Engineer: The target is an Hpt domain-containing protein from Phaeodactylibacter sp.: MPYRYIDLSYLGIIAGEDAETRKQLLALLIEDLEEQLPALGQLFRQQDWPALFSVSHHLKSTFAFAGNEGMTSANRLIERHLREAPDGPQQDFIAAQVEAMESLLPQVLAELRQEYQKT

The starting nanobody, numbered sequentially along its chain, is: QVQLVESGGGLVRPGGSLRLSCAASGSISDLAAVGWYRQAPGKQRELVARIFGESMKVYADSVKGRFTISRDNAKNAVYLQMNSLKPEDTAVYYCNAISITGGTTDYWGQGTQVTVSS

This is the structural model for those sequences.
């Protein structure tokens, strides 16, 4: 059955059919999500908008490789909002996006770990 | 469209070092992956090192701890620092990049020869 929360078609194309590359990339995605998404939430609560923008920009490719549209869409909205209003973003808007990403994280990690064990 | 040109290959003794450079004719900041492959005579091309997105680095087991990949988006360049070189590292080294803008496109350089020999 296809996964419900991830889509690894882009990862497959980019990894170039090398099983070891695929396995290493999956491990890096898991580690990056485990570290950076909580960091994104902390930076929001600290109202550190420049650092939040930087982490949001970093996560763009991570979400694309994991292939979760909910995380990708929420992150895109955060990045655009901070670009347009760097000094005074609408905090409730950003909070909604952070919550959306946080709510998806356990299921995305579970499916990435499942795929990692198969390889 | 991206064109890739490798440089920095050459002849080196075992234990020596070389630094390979890959110059891109376009911006590399939007590329999904950039990296290095190698092919020895009579062997299949194999991954050496690759950067996915901004900072996710993958290495072949045979080069871990000896080779370091990096990128410089301002210079549109990708680098491979090769230390503790062994005769088994002798190969043509190819720069590779993948763009996903407007579909998936694979770009390859023409290669640079690395020879590790006494």
């Amino acid at each position: 059955m296809p996964y419900r929360y991830i889509d690894l078609s882009y990862l497959g194309i980019i990894a170039g059919e090398d099983a070891e590359t695929r396995k290493q990339l999956l491990a890096l995605l898991i580690e990056d999500l485990e570290e950076q998404l909580p960091a994104l939430g902390q930076l929001f609560r600290q109202q550190d908008w420049p650092a939040l923008f930087s982490v949001s920009h970093h996560l763009k490719s991570t979400f694309a490789f994991a292939g979760n549209e909910g995380m990708t869409s929420a992150n895109r909205l955060i990045e655009r909002h901070l670009r347009e209003a760097p000094d005074g973003p609408q905090q409730d808007f950003i909070a909604a996006q952070v919550e959306a990403m946080e709510s998806l994280l356990p299921q995305v990690l579970a499916e990435l770990r499942q795929e990692y064990q198969k390889t | 469209q991206v064109q890739l040109v490798e440089s920095g290959g050459g002849l080196v003794r075992p234990g020596g070092s070389l630094r390979l450079s890959c110059a891109a004719s376009g911006s590399i900041s939007d590329l999904a992956a950039v990296g290095w492959y190698r092919q020895a005579p009579g062997k299949q091309r194999e991954l050496v090192a690759r950067i996915f997105g901004e900072s996710m680095k993958v290495y072949a087991d045979s080069v871990k701890g000896r080779f370091t990949i990096s990128r410089d988006n301002a210079k549109n360049a990708v680098y491979l620092q090769m230390n503790s070189l062994k005769p088994e590292d002798t190969a043509v080294y190819y720069c590779n990049a993948i763009s996903i803008t407007g579909g998936t496109t694979d770009y390859w350089g023409q290669g640079t020869q690395v020879t590790v020999s006494s």

Analyst: All structures and binding effects here come from computer prediction, not laboratory measurement.

Engineer: The first candidate swaps E to D at position 54 in the binder's CDR2 loop, where E54 grazes target H57 and S61. Is that harmful or helpful?

Analyst: Neither, the predictions suggest. D54 brushes target H58 and S61, and binder M56 gains contact with target D32. Shortening a peripheral acid seems to matter little. The starting design remains the current lead.

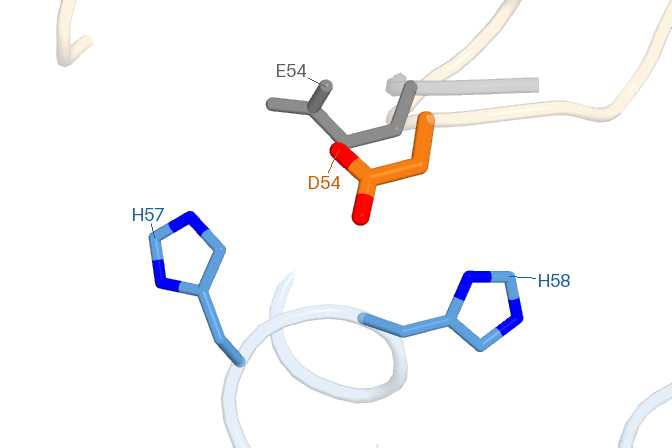
E to D at position 54 near target H57 and H58, with the old side chain gray, the new orange and target residues blue. The close-ups each come from a single predicted structure, whose polar contacts are dashed; only those that persist from model to model count as bonds in the text.

Engineer: Binder M56 rests against target L25, L28, L29 and F65. With M to V at position 56, would the binder hold more firmly?

Analyst: No, far less firmly, by prediction. No reliable bound arrangement emerges. Valine is hydrophobic too, but probably too short to reach into that patch.

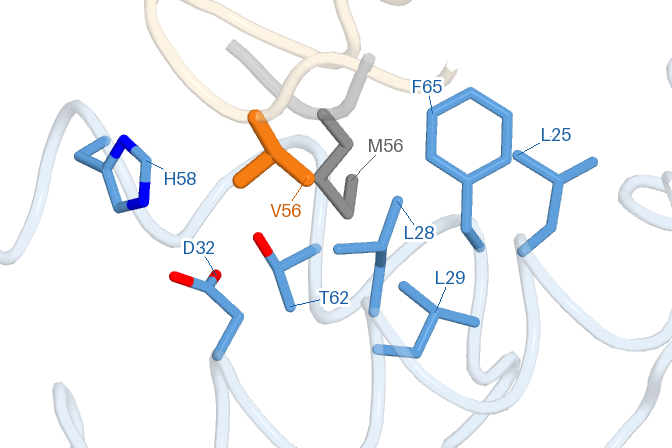
M to V at position 56, with target L25, L28, L29 and F65.

Engineer: Binder S55 skims target H58. Is S to L at position 55, together with M to S at position 56, likely to be harmful?

Analyst: Yes, likely very harmful, and the binder's placement becomes uncertain. Losing methionine's hydrophobic reach is a plausible cause, but the swaps can't be separated.

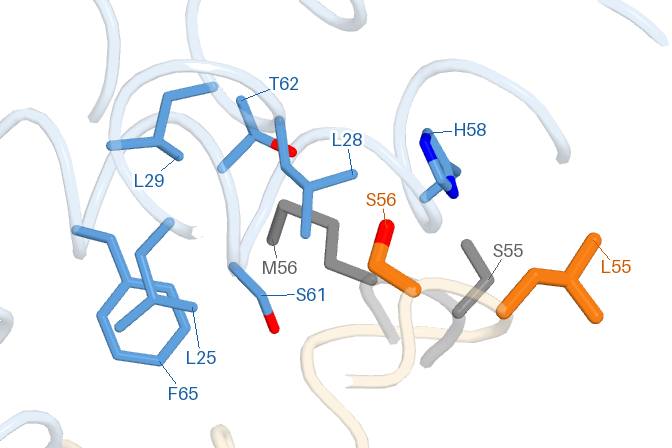
S to L at position 55 and M to S at position 56, with target L25, L28, H58 and F65.

Engineer: Binder F52 nestles among target I14, A15, T21, L25 and F65. Does F to N at position 52 cost us binding?

Analyst: Yes, a great deal of predicted binding, with no dependable docking. A small polar amide presumably suits this largely nonpolar pocket poorly.

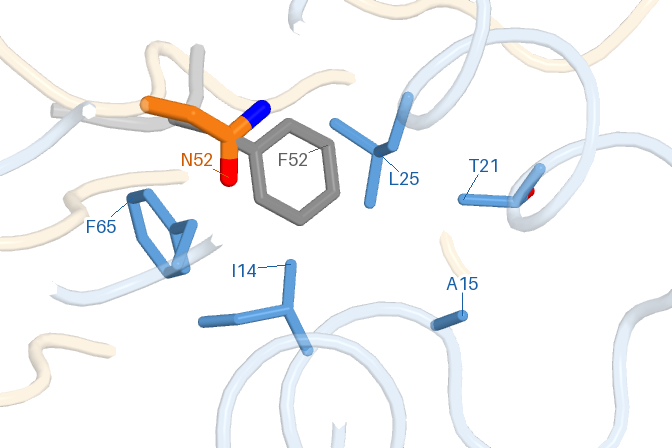
F to N at position 52, with target I14, A15, T21, L25 and F65.

Engineer: Binder V58 meets target T21 and Q24, while T104 in CDR3 meets target I13. Are V to A at position 58 and T to E at position 104 together harmful or helpful?

Analyst: Harmful, in the prediction. A58 keeps only Q24, E104 finds no lasting partner, and binder A32 shifts from target I14 to Y10. Reduced packing at either site could be responsible.

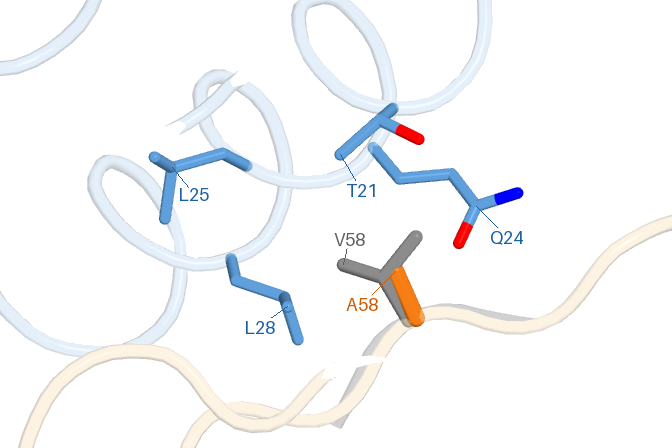
V to A at position 58, with target T21, Q24, L25 and L28.

Engineer: Back at the binder's ring beside target I14 and F65, would F to G at position 52 give a firmer hold?

Analyst: No, a much weaker one is expected, and no convincing complex forms. Glycine has no side chain, so the pocket probably goes unfilled.

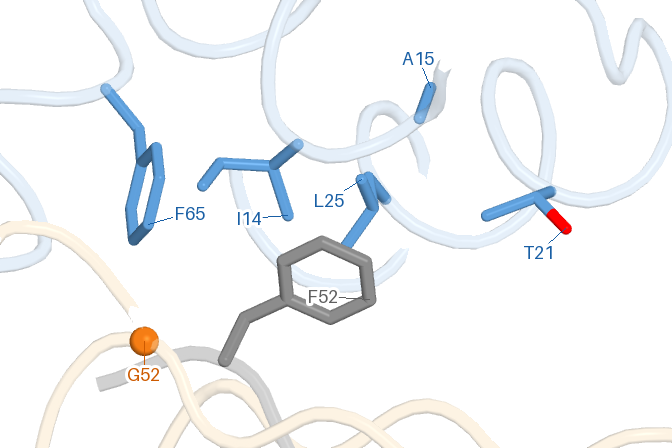
F to G at position 52, with target I14, L25 and F65.

Engineer: Binder G53 lies just within reach of target S61 and F65. Is G to R at position 53 likely to hurt?

Analyst: Yes, likely badly. The binder has no trustworthy position. Arginine may crowd the target, or the loop may need glycine's backbone freedom.

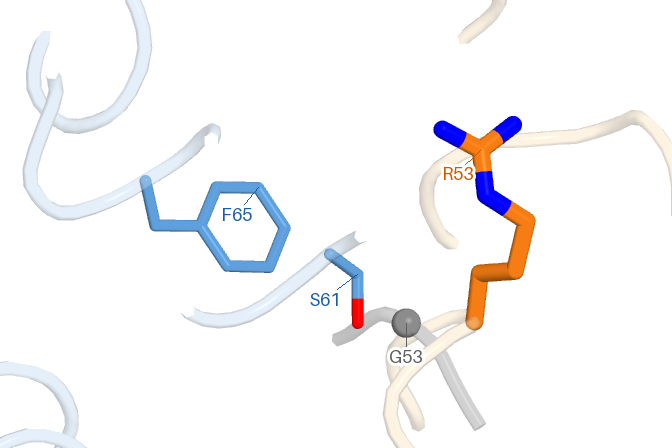
G to R at position 53, overlaid on the earlier design's pose, with target S61 and F65.

Engineer: Binder K57 hardly reaches target L28. Does K to W at position 57 cost anything?

Analyst: Yes, predicted binding falls. Tryptophan makes the same marginal contact, so the contacts don't explain the loss.

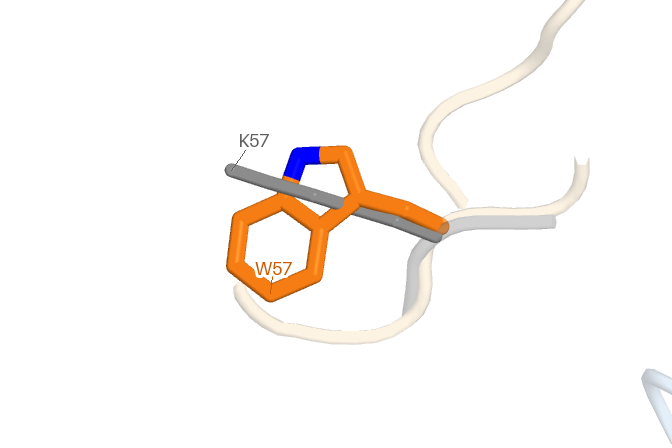
K to W at position 57, with no target residue near enough to draw.

Engineer: Binder R50 hydrogen-bonds to the backbone of target I14. Is R to Q at position 50 harmful or helpful?

Analyst: Harmful, as modelled. The shorter glutamine has no steady contact with the target. The bond disappears, though that alone needn't be the cause.

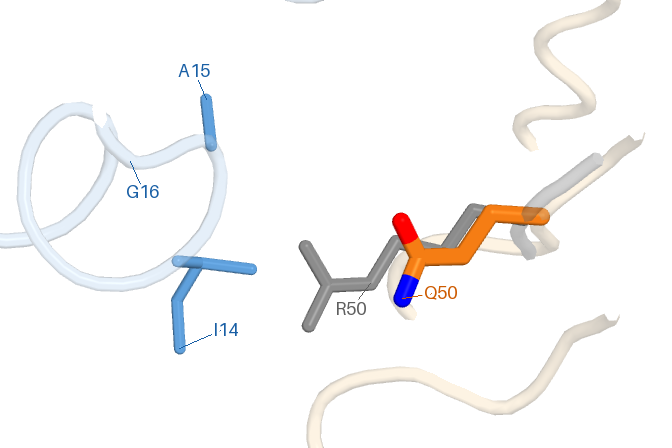
R to Q at position 50, with target I14, A15 and G16.

Engineer: Binder M56 covers the target's leucine patch, and I98 in CDR3 touches target I14. With M to L at position 56 and I to K at position 98, would the binder hold more firmly?

Analyst: Yes, it is predicted to, and this becomes the current lead. L56 keeps target L25, L28 and F65, trading L29 for S61. K98 still touches I14, while binder T104 leaves target I13. Leucine plausibly preserves the hydrophobic fit, but neither swap can be credited alone.

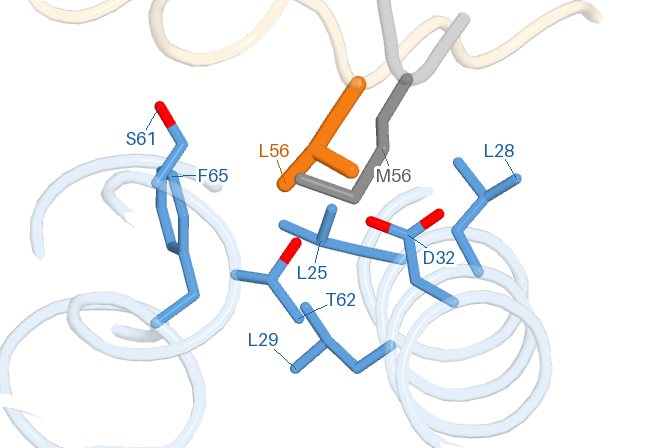
M to L at position 56, with target L25, L28, S61 and F65.

Engineer: In this lead, binder F52 still fills its pocket. Is M in its place, F to M at position 52, likely to be harmful?

Analyst: Yes, likely severely. M52 keeps target I14, L25 and F65 but misses A15 and T21. Binder L56 loses target L28, although binder A32 and S55 gain contacts. The pocket seems to need the broad ring, beyond hydrophobicity alone.

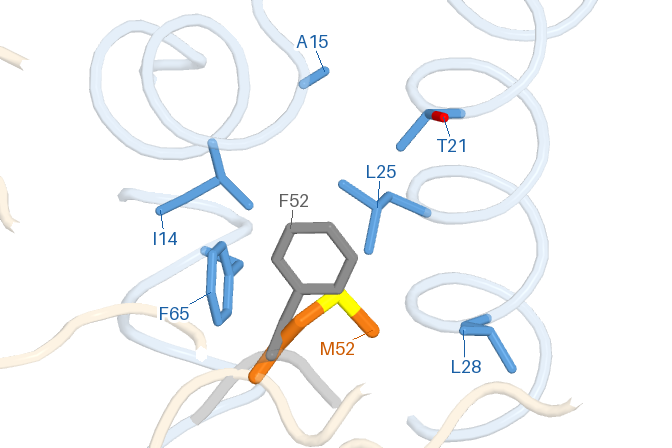
F to M at position 52, with target I14, A15, T21, L25 and F65.

Engineer: Binder A33 in CDR1 only brushes target I14. Does A to G at position 33 cost us binding?

Analyst: Yes, the computed loss is large. G33 still brushes I14, but other contacts shift: binder F52 loses target A15, while binder E54 bonds to target H57. Alanine's methyl may help hold the loops in place.

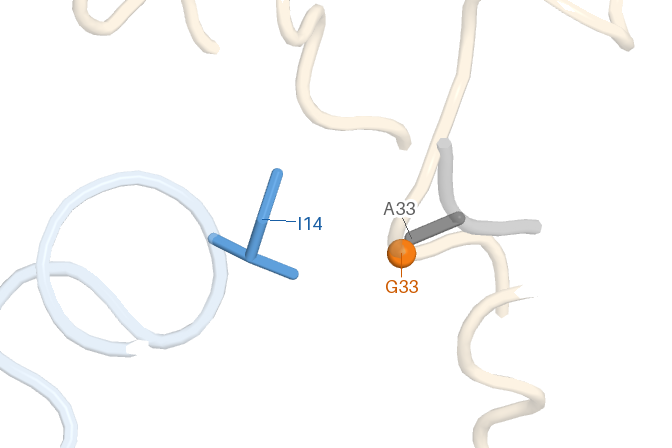
A to G at position 33, with target I14.

Engineer: Binder L56 sits against target L25, L28, S61 and F65. Is L to N at position 56 harmful or helpful?

Analyst: Very harmful, the predictions say, leaving no credible docking. Asparagine is near leucine's size, so its polarity is the probable problem.

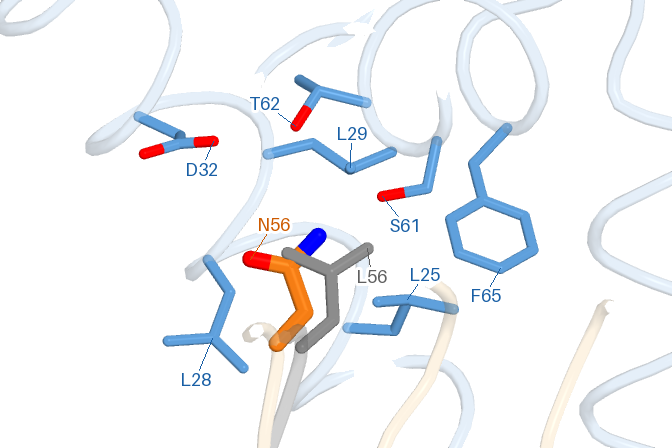
L to N at position 56, with target L25, L28, S61 and F65.

Engineer: Binder Y59 bonds through its backbone to target Q24. Would Y to K at position 59, plus L to V at position 56 in the leucine patch, tighten the hold?

Analyst: No, the expected hold is far looser, with the placement unresolved. V56 alone fared similarly earlier, so this says little about K59.

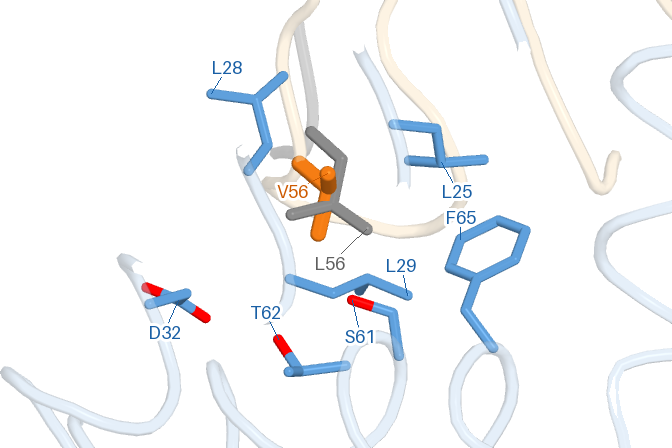
L to V at position 56, with target L25, L28 and F65.

Engineer: Returning to the binder's glycine beside target S61 and F65, is G to N at position 53 likely to hurt?

Analyst: Yes, likely a great deal. Again no reliable complex emerges. Even a modest side chain seems hard to accommodate here.

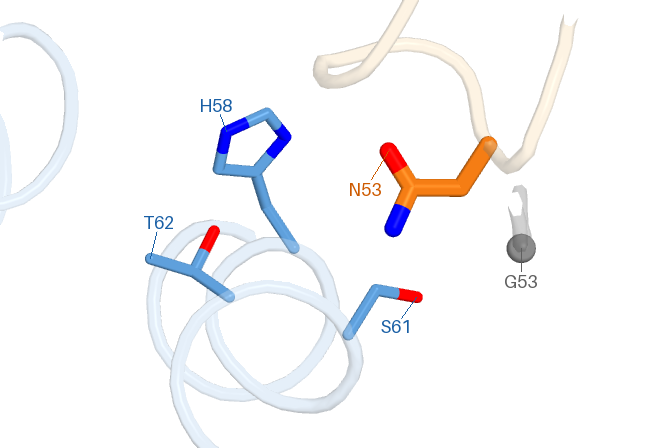
G to N at position 53, overlaid on the earlier design's pose, with target H58, S61 and T62.

Engineer: In the current lead, binder R50 only grazes target I14. Does R to V at position 50 cost anything?

Analyst: No, it gains predicted binding and becomes the current lead. V50 has no steady target contact, but binder L47 now meets target T21, and binder T104 regains target I13. Valine favors β-strands and may help its neighbors settle. Glutamine also lacked contact yet fared worse, in an earlier background, so simply removing arginine may not suffice.

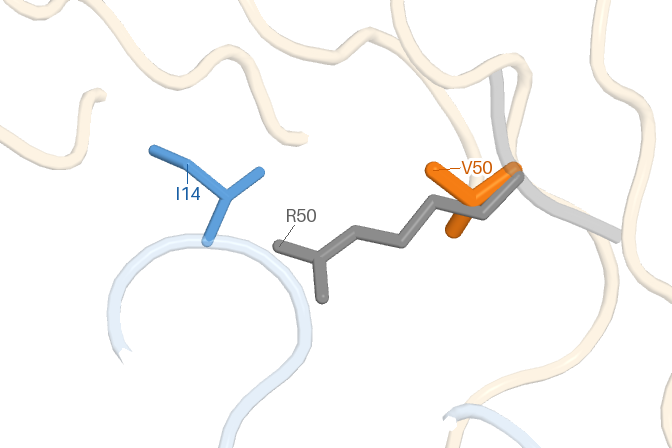
R to V at position 50, with target I14.

Engineer: Binder S55 makes only marginal contact with target H58. Is S to H at position 55 harmful or helpful?

Analyst: Helpful, by prediction, so it joins the current lead. H55 lies against H58 and hydrogen-bonds to target D32, H58 and T62. Its longer reach and ring nitrogens, able to donate or accept bonds, probably suit this polar rim.

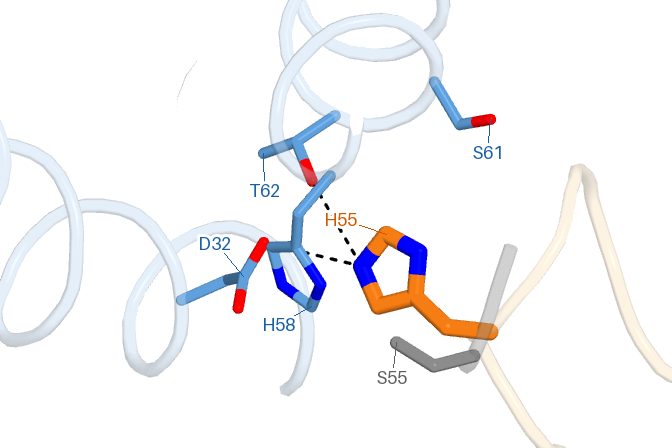
S to H at position 55, with target D32, H58, S61 and T62.

Engineer: With G to E at position 53, where the binder skims target S61 and F65, would it hold more firmly?

Analyst: No, less firmly in the prediction. E53 bonds to target Y10 and presses against Y10, S61 and F65, and binder H55 gains a bond to S61. However, binder E54 loses its backbone bond to S61, and binder T104 loses target I13. The added side chain may displace the loop, outweighing its new contacts.

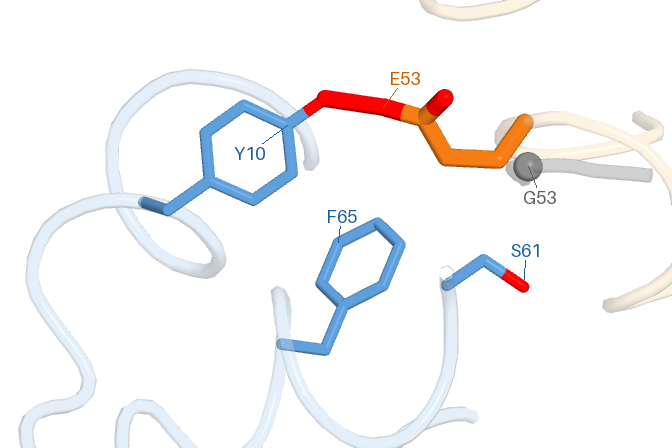
G to E at position 53, with target Y10, S61 and F65.

Engineer: Which design comes out best overall?

Analyst: The one carrying V50, H55, L56 and K98, predicted to bind far better than the start, with a confidently modelled interface: QVQLVESGGGLVRPGGSLRLSCAASGSISDLAAVGWYRQAPGKQRELVAVIFGEHLKVYADSVKGRFTISRDNAKNAVYLQMNSLKPEDTAVYYCNAKSITGGTTDYWGQGTQVTVSS

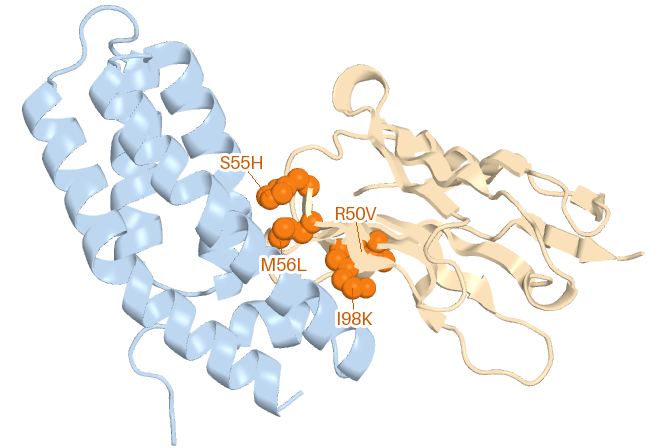
The whole final complex, target pale blue and binder pale orange, with side chains changed from the start as orange spheres.

Engineer: What does this target want from a binder?

Analyst: The predictions favor a hydrophobic CDR2 core against its helices. Binder position 52 wants phenylalanine among target I14, A15, T21, L25 and F65. Position 56 wants leucine or methionine against target L25, L28 and F65. At the polar rim, histidine at 55 bonds to target D32, H58 and T62.

In supporting roles, binder V58 covers target T21, Q24 and L25, Y59's backbone bonds to target Q24, and CDR3 touches target Y10, I13 and I14. The predictions also favor valine at binder position 50, alanine at 33 and lysine over tryptophan at 57. They argue against replacing the ring at 52, putting short or polar residues at 56, or adding a side chain at 53, even one that makes new contacts.